The target is the acyl-coenzyme A thioesterase THEM4 from Aminobacterium.

Target sequence: MIEKLEGSQGCFVCDTTNTNPRSLKLAIYWDSERRKTIIRLTPDSSHCGYEGIVHGGIIASIFDDAMAWAVKKETGIWAVTATFEIRYRQPVKIGEEYTFYGKIDSVLGKRIRTSALLKNSTGQEAASASALFISMEPNS

Starting minibinder: GLEELLRIYRRAVREARRAAAAGETVFTFTFTFAGQTYTLTVNNLPDEDDESEEARLARILRLIRQTFIGLYEDVQRQ

Structure prediction before any mutation:
Amino acid sequence: MIEKLEGSQGCFVCDTTNTNPRSLKLAIYWDSERRKTIIRLTPDSSHCGYEGIVHGGIIASIFDDAMAWAVKKETGIWAVTATFEIRYRQPVKIGEEYTFYGKIDSVLGKRIRTSALLKNSTGQEAASASALFISMEPNS
Amino acid sequence: GLEELLRIYRRAVREARRAAAAGETVFTFTFTFAGQTYTLTVNNLPDEDDESEEARLARILRLIRQTFIGLYEDVQRQ
């Protein structure tokens, strides 16, 4: 089952409240069968690094949001990024649709390992990410 | 110390292989180390629809190794 998630107020990626004028304002979904977040983007010139090519920092921000939401959905608690690694494999081009996926890989105490994947319109991997998140512990 | 953690790690690997063989999509493993009780939860779903069972298990075992290395490093800093 795929459900639409409510974005975070003021978030650079998923603000749905119109309070961050610089937000990408991307919709984010949860696939409960595959246990993955989903974010779609058809980039435009406002996302550009080199002419016609999306800035790697835009891609990184969307990966971070996708993985953070997977943590929230799976654990009920928000977490902060401790380490973050990205591998870029293909240029991400303006005008083409891309799909970002994020998921939890493991939880051990406050340490949450996540991974993310970016696919182009033909299903090929354009980039991937992995991260360690630390849960925001209520009792410490 | 390290010897205790390696024994726990080997037990986690054995349990992960059992969970994979049983077709479990989530594996949970509880243990005690350095006076603390931990629960490891691992997502056993395939990364891709066409990921082989062998590739999935290899990926999960690498994840478990990385997790125990991280735990050792955390305890060393305290």
């Amino acid at each position: 089952m795929i459900e639409k998630l409510e974005g975070s107020q003021g978030c650079f990626v998923c603000d749905t409240t119109n309070t961050n004028p610089r937000s990408l304002k991307l919709a984010i979904y949860w696939d409960s069968e595959r246990r993955k977040t989903i974010i779609r983007l058809t980039p435009d010139s406002s996302h550009c690094g080199y002419e016609g090519i999306v800035h790697g920092g835009i891609i990184a921000s969307i990966f971070d949001d996708a993985m953070a939401w997977a943590v929230k959905k799976e654990t009920g608690i928000w977490a902060v990024t401790a380490t973050f690694e990205i591998r870029y494999r293909q240029p991400v081009k303006i005008g083409e649709e891309y799909t970002f996926y994020g998921k939890i890989d493991s939880v051990l105490g406050k340490r949450i390992r996540t991974s993310a994947l970016l696919k182009n319109s033909t299903g090929q991997e354009a980039a991937s990410a992995s991260a360690l998140f630390i849960s925001m512990e209520p009792n410490s | 110390g390290l010897e205790e953690l390696l024994r726990i790690y080997r037990r986690a690997v054995r349990e992960a292989r059992r969970a994979a063989a049983a077709g479990e999509t989530v594996f949970t493993f509880t243990f005690t180390f350095a006076g603390q009780t931990y629960t490891l939860t691992v997502n056993n779903l395939p990364d891709e629809d066409d990921e082989s069972e062998e590739a999935r298990l290899a990926r999960i075992l690498r994840l478990i190794r990385q997790t125990f290395i991280g735990l050792y490093e955390d305890v060393q800093r305290q």

All structures and outcomes below were computed from models of the binding interface, and none was measured.

## Candidate 1

The binder received histidine in place of Phe31, glutamate in place of Asp47 and phenylalanine in place of Leu63. On the target, Phe31 had touched Leu108, Asp47 had bonded to Lys36 and Lys103, and helical Leu63 had met Asp105, Ser106 and Arg113.

At first pass, the set seemed to hurt predicted binding badly, and it was dropped. Phe63 kept its partners, but His31 and the binder's Tyr38 left Leu108, and the loop lost its bonds to target Arg34, Lys36 and Lys119. These scattered losses probably added up.

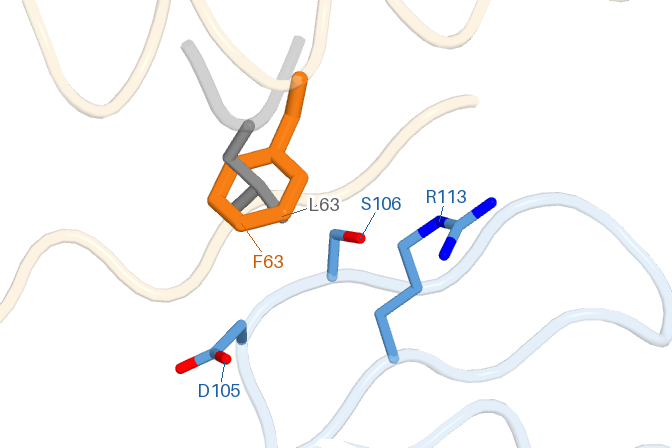
Phenylalanine in place of Leu63 beside target Asp105, Ser106 and Arg113, with the old side chain gray, the new one orange and the target blue. The close-ups each come from a single predicted structure, whose polar contacts are dashed; only those that persist from model to model count as bonds in the text.

## Candidate 2

This candidate had arginine in place of Glu3, threonine in place of Val26 and proline in place of Glu53. Only Val26, on the first strand, had reached the target, grazing Arg35.

Together they yielded a tighter predicted binder, which became the working design. Thr26 hydrogen-bonded to Arg35, while the other two made no lasting contact. Adding a hydroxyl without adding bulk plausibly helped, though this mutation was never tested alone.

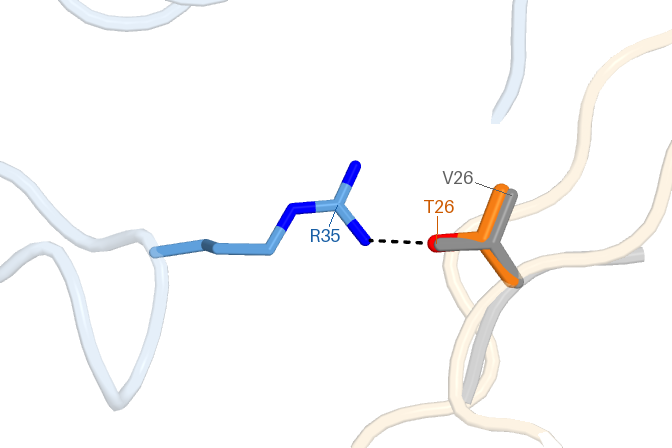
Threonine in place of Val26, with target Arg35.

## Candidate 3

Aspartate went in place of Thr67, which had rested against target Leu108 from the binder's second helix.

The mutation strengthened modelled binding and joined the working design. Asp67 kept the Leu108 contact and added a hydrogen bond to target Ser106 and a salt bridge to Arg113. The backbone of binder Thr25 also bonded to target Arg35. A short side chain that accepts hydrogen bonds apparently suited this spot.

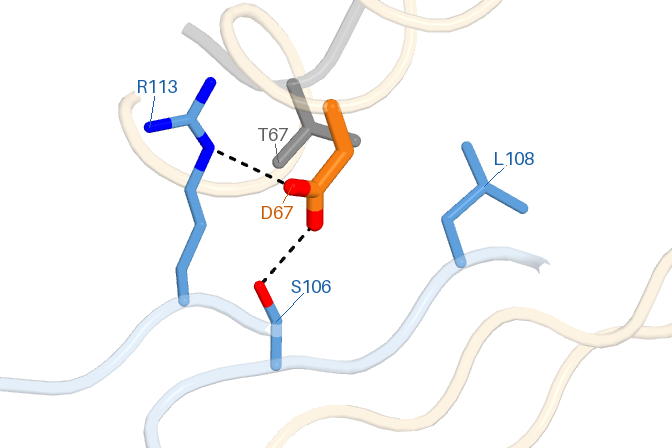
Aspartate in place of Thr67, with target Ser106, Leu108 and Arg113.

## Candidate 4

Isoleucine went in place of Thr41, whose backbone, in the second strand, had paired with that of target Val107.

The computed effect was affinity-neutral, so the working design stood. Ile41 made the same pairing, which presumably depended little on the side chain.

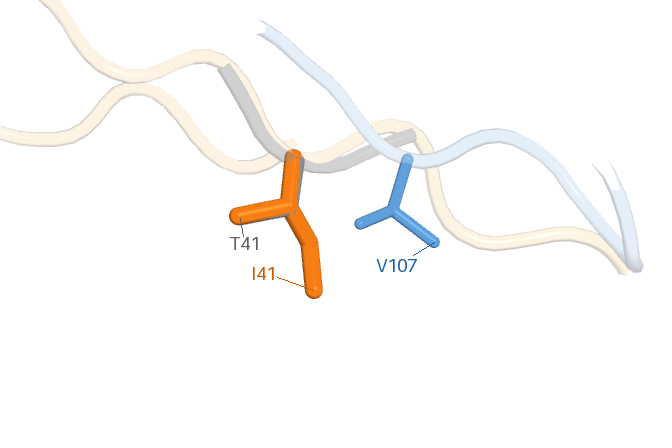
Isoleucine in place of Thr41, with target Val107.

## Candidate 5

The mutations were tryptophan in place of Phe31, alanine in place of Val42 and phenylalanine in place of Leu45. On the target, Phe31 had touched Leu108, Val42 had skimmed Asp105 and Ser106, and the loop's Leu45 had lain against Arg34 and Arg35.

The combination was strongly unfavorable for predicted binding and was discarded. Trp31 and Ala42 kept similar contacts, but Phe45 left both arginines and merely brushed target Glu33. Binder Thr25 and Asn43 lost contacts with Arg35, and Leu71 left target Leu108. A poor fit at position 45 is one possible cause.

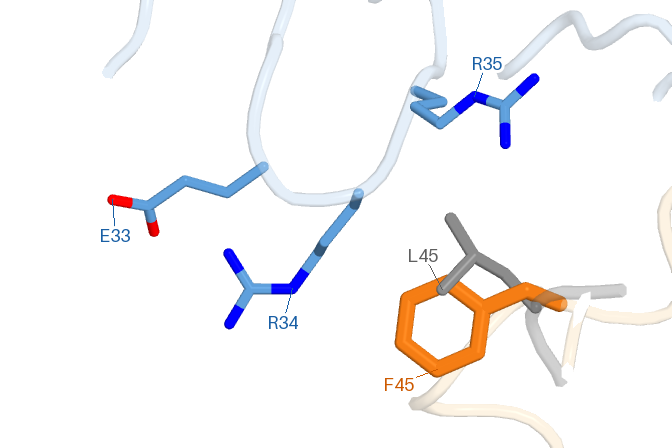
Phenylalanine in place of Leu45, with target Glu33, Arg34 and Arg35.

## Candidate 6

Methionine went in place of Gln66, a helix residue lying against target Arg113.

This was expected to leave binding as it was, and was not kept. Met66 touched the same arginine, suggesting that the amide was dispensable.

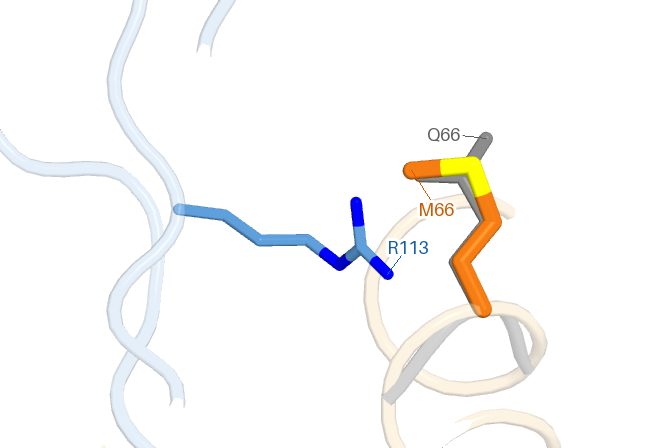
Methionine in place of Gln66, with target Arg113.

## Candidate 7

The binder took asparagine in place of Thr41, tryptophan in place of Glu48 and glutamine in place of Gly70. These had respectively paired with target Val107, formed a salt bridge with Lys119 and grazed Arg111.

In the model the trio seemed binding-neutral, and it was set aside. Asn41 preserved the pairing, Gln70 leaned on Arg111, and Trp48 spread across target Lys36, Tyr101, Lys103 and Ser115 through Leu117. Binder Asp49 switched from target Arg34 to Lys119. The new packing may only have offset the lost salt bridges.

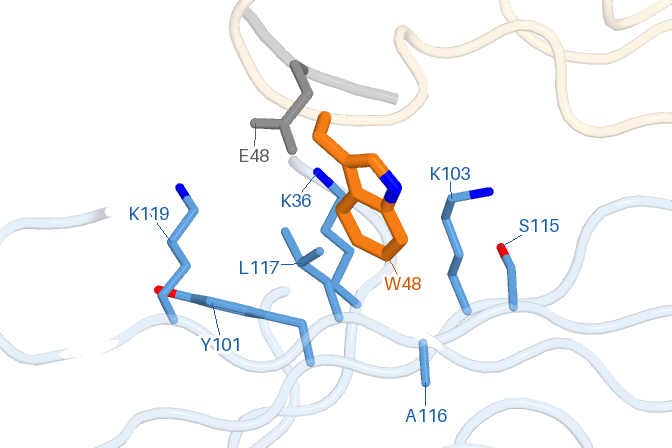
Tryptophan in place of Glu48, with target Lys36, Tyr101, Lys103, Ser115, Ala116, Leu117 and Lys119.

## Candidate 8

This candidate carried phenylalanine in place of Leu40, aspartate in place of Glu48 and arginine in place of Leu71. Both leucines had flanked target Leu108, and Glu48 had paired with Lys119.

The result was a far looser predicted binder and was rejected. Phe40 touched target Ser106 and Leu108, but the shorter Asp48 lost the salt bridge, and binder Asp67 left Leu108. Arg71 traded a nonpolar contact for a positive charge near target Arg111, a likely source of repulsion.

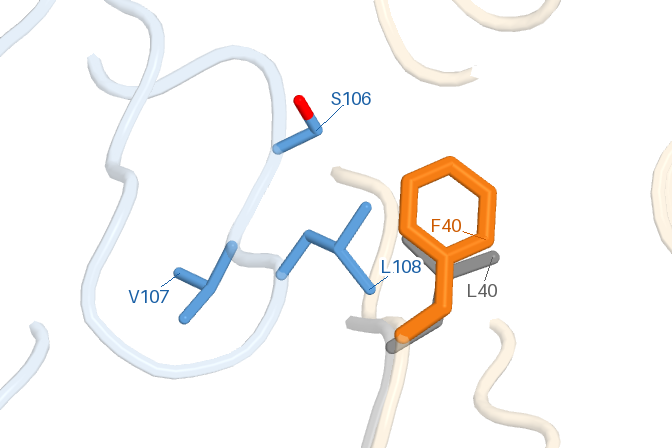
Phenylalanine in place of Leu40, with target Ser106, Val107 and Leu108.

## Candidate 9

Isoleucine went in place of Tyr38, valine in place of Leu45 and phenylalanine in place of Leu63. On the target, Tyr38 had touched Leu108, Leu45 had met Arg34 and Arg35, and Leu63 had contacted Asp105 and Arg113.

These mutations greatly weakened computed binding and were not retained. Ile38 and Val45 kept their partners, while Phe63 lost Arg113, too little change to explain the drop. Phe63 and replacement of Leu45 had each now featured in two large losses, but neither was isolated.

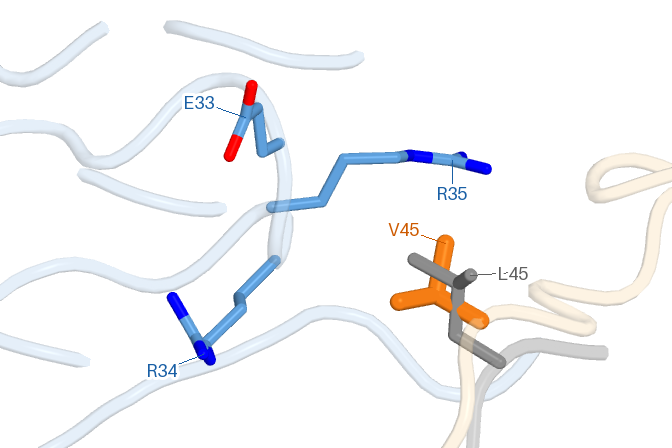
Valine in place of Leu45, with target Glu33, Arg34 and Arg35.

## Candidate 10

Valine went in place of Leu63, which had touched target Asp105 and Arg113.

The prediction was affinity-neutral, and leucine stayed. Val63 reached only Asp105, so losing Arg113 probably did not account for the previous result.

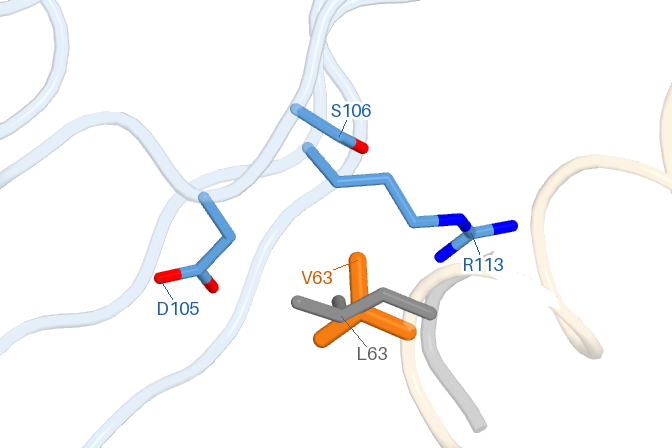
Valine in place of Leu63, with target Asp105, Ser106 and Arg113.

## Candidate 11

Asparagine went in place of Asp67, which had engaged target Ser106, Leu108 and Arg113.

The mutation was neutral for modelled binding, and aspartate remained. Asn67 lost the salt bridge but kept the Ser106 hydrogen bond and Leu108 contact. The earlier gain therefore likely owed more to shape and hydrogen bonding than to charge.

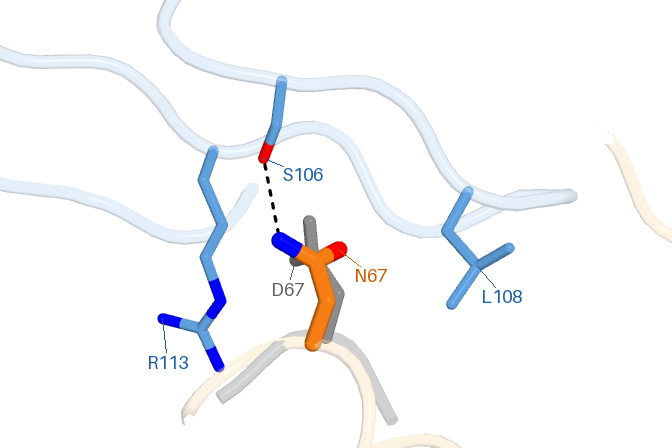
Asparagine in place of Asp67, with target Ser106, Leu108 and Arg113.

## Candidate 12

Phenylalanine went in place of Asn43, a strand residue hydrogen-bonded to target Arg35 and the backbones of Ile104 and Asp105.

Binding was expected to stay about the same, and the working design was unchanged. Phe43 kept the Asp105 backbone pairing and lay against target Glu74 and Ile104 through Ser106. Packing apparently compensated for the lost hydrogen bonds.

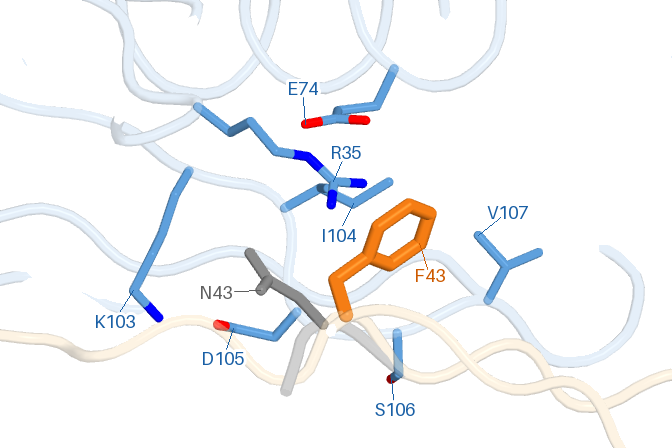
Phenylalanine in place of Asn43, with target Arg35, Glu74 and Lys103 through Val107.

## Candidate 13

The mutations were valine in place of Thr41, glutamate in place of Asp47 and glutamine in place of Glu48. Thr41 had paired with target Val107, while the two acids had formed salt bridges with Lys103 and Lys119.

The set seemed to make little difference to predicted binding and was not adopted. Val41 held the pairing, Glu47 rested against Lys103, and Gln48 hydrogen-bonded to Lys119 and touched target Leu117. Both salt bridges thus appeared replaceable.

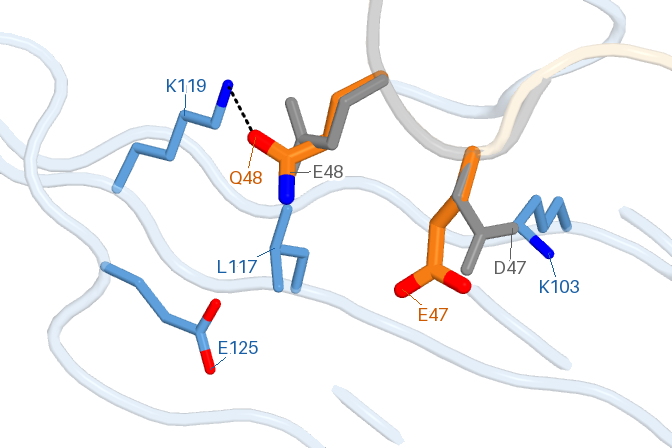
Glutamate in place of Asp47 and glutamine in place of Glu48, with target Lys103, Leu117, Lys119 and Glu125.

## Candidate 14

Valine went in place of Leu71, which had met target Leu108 from the second helix.

This yielded a looser predicted binder, so leucine was kept. Val71 still touched Leu108, but its shorter side chain probably covered it less well. Binder Thr25 also lost its bond to target Arg35.

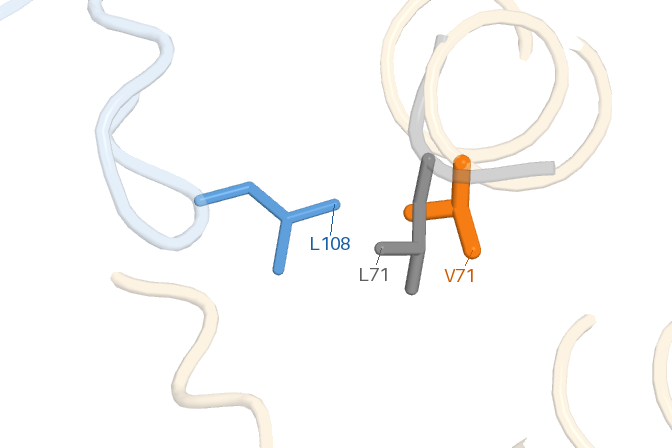
Valine in place of Leu71, with target Leu108.

## Candidate 15

The binder received methionine in place of Phe31, histidine in place of Tyr38 and phenylalanine in place of Glu48. Both aromatics had touched target Leu108, and Glu48 had paired with Lys119.

The changes left computed binding much as it was and were not carried forward. Met31 and His38 only grazed Leu108, while Phe48 covered the same patch as Trp48 had. Gains there may have masked losses around Leu108.

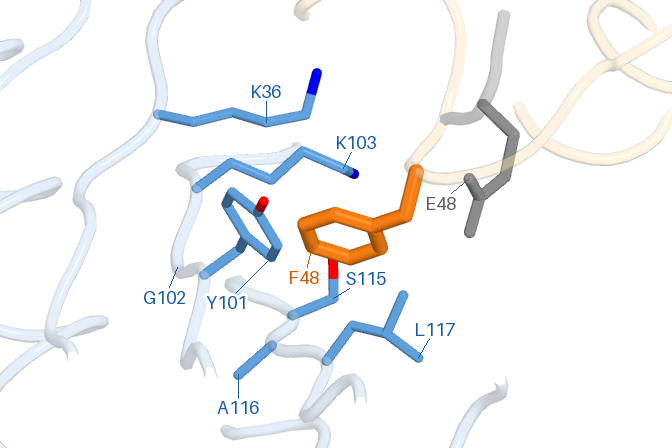
Phenylalanine in place of Glu48, with target Lys36, Tyr101 through Lys103 and Ser115 through Leu117.

## Candidate 16

Serine went in place of Thr39, glutamine in place of Asp67 and lysine in place of Gly70. On the target, Thr39 had skimmed Val107 through Gly109, Asp67 had engaged Ser106, Leu108 and Arg113, and Gly70 had brushed Arg111.

The predicted effect was affinity-reducing, and the set was dropped. Ser39 paired with target Gly109, Gln67 added hydrogen bonds but lost the salt bridge, and Lys70 lay against target Arg111 and Leu132. Since Asn67 had managed without that bridge, glutamine's length or lysine's charge seemed likelier causes.

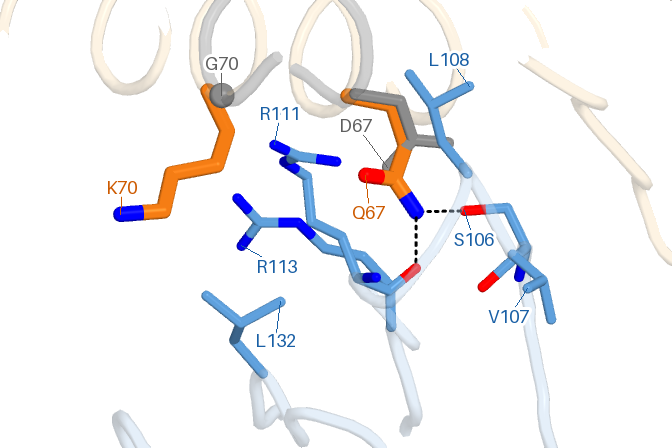
Glutamine in place of Asp67 and lysine in place of Gly70, with target Ser106 through Leu108, Arg111, Arg113 and Leu132.

## What the target wants

The best design was candidate 3, predicted to bind far better than the start. It carried Arg3, Thr26, Pro53 and Asp67.

Final sequence: GLRELLRIYRRAVREARRAAAAGETTFTFTFTFAGQTYTLTVNNLPDEDDESPEARLARILRLIRQDFIGLYEDVQRQ

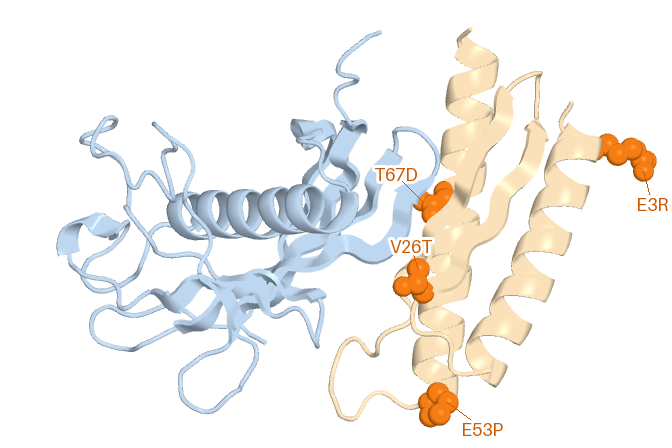
The final complex, with the target pale blue, the binder pale orange and the side chains that differ from the start as orange spheres.

The predictions favored a binder strand paired with target Asp105 and Val107 through positions 43 and 41, both tolerant of different side chains. They favored nonpolar cover for target Leu108 from binder Phe31, Tyr38, Leu40 and Leu71, with leucine preferred to valine at 71. Position 67 did best with a short hydrogen-bond acceptor for target Ser106. Binder Thr26 and Leu45 appeared to suit target Arg35, while position 48 accepted glutamate, glutamine or an aromatic.

On the weaker evidence of combined mutations, the predictions argued against replacing binder Leu45, using phenylalanine at 63, or putting positive charge at 70 or 71, next to target Arg111.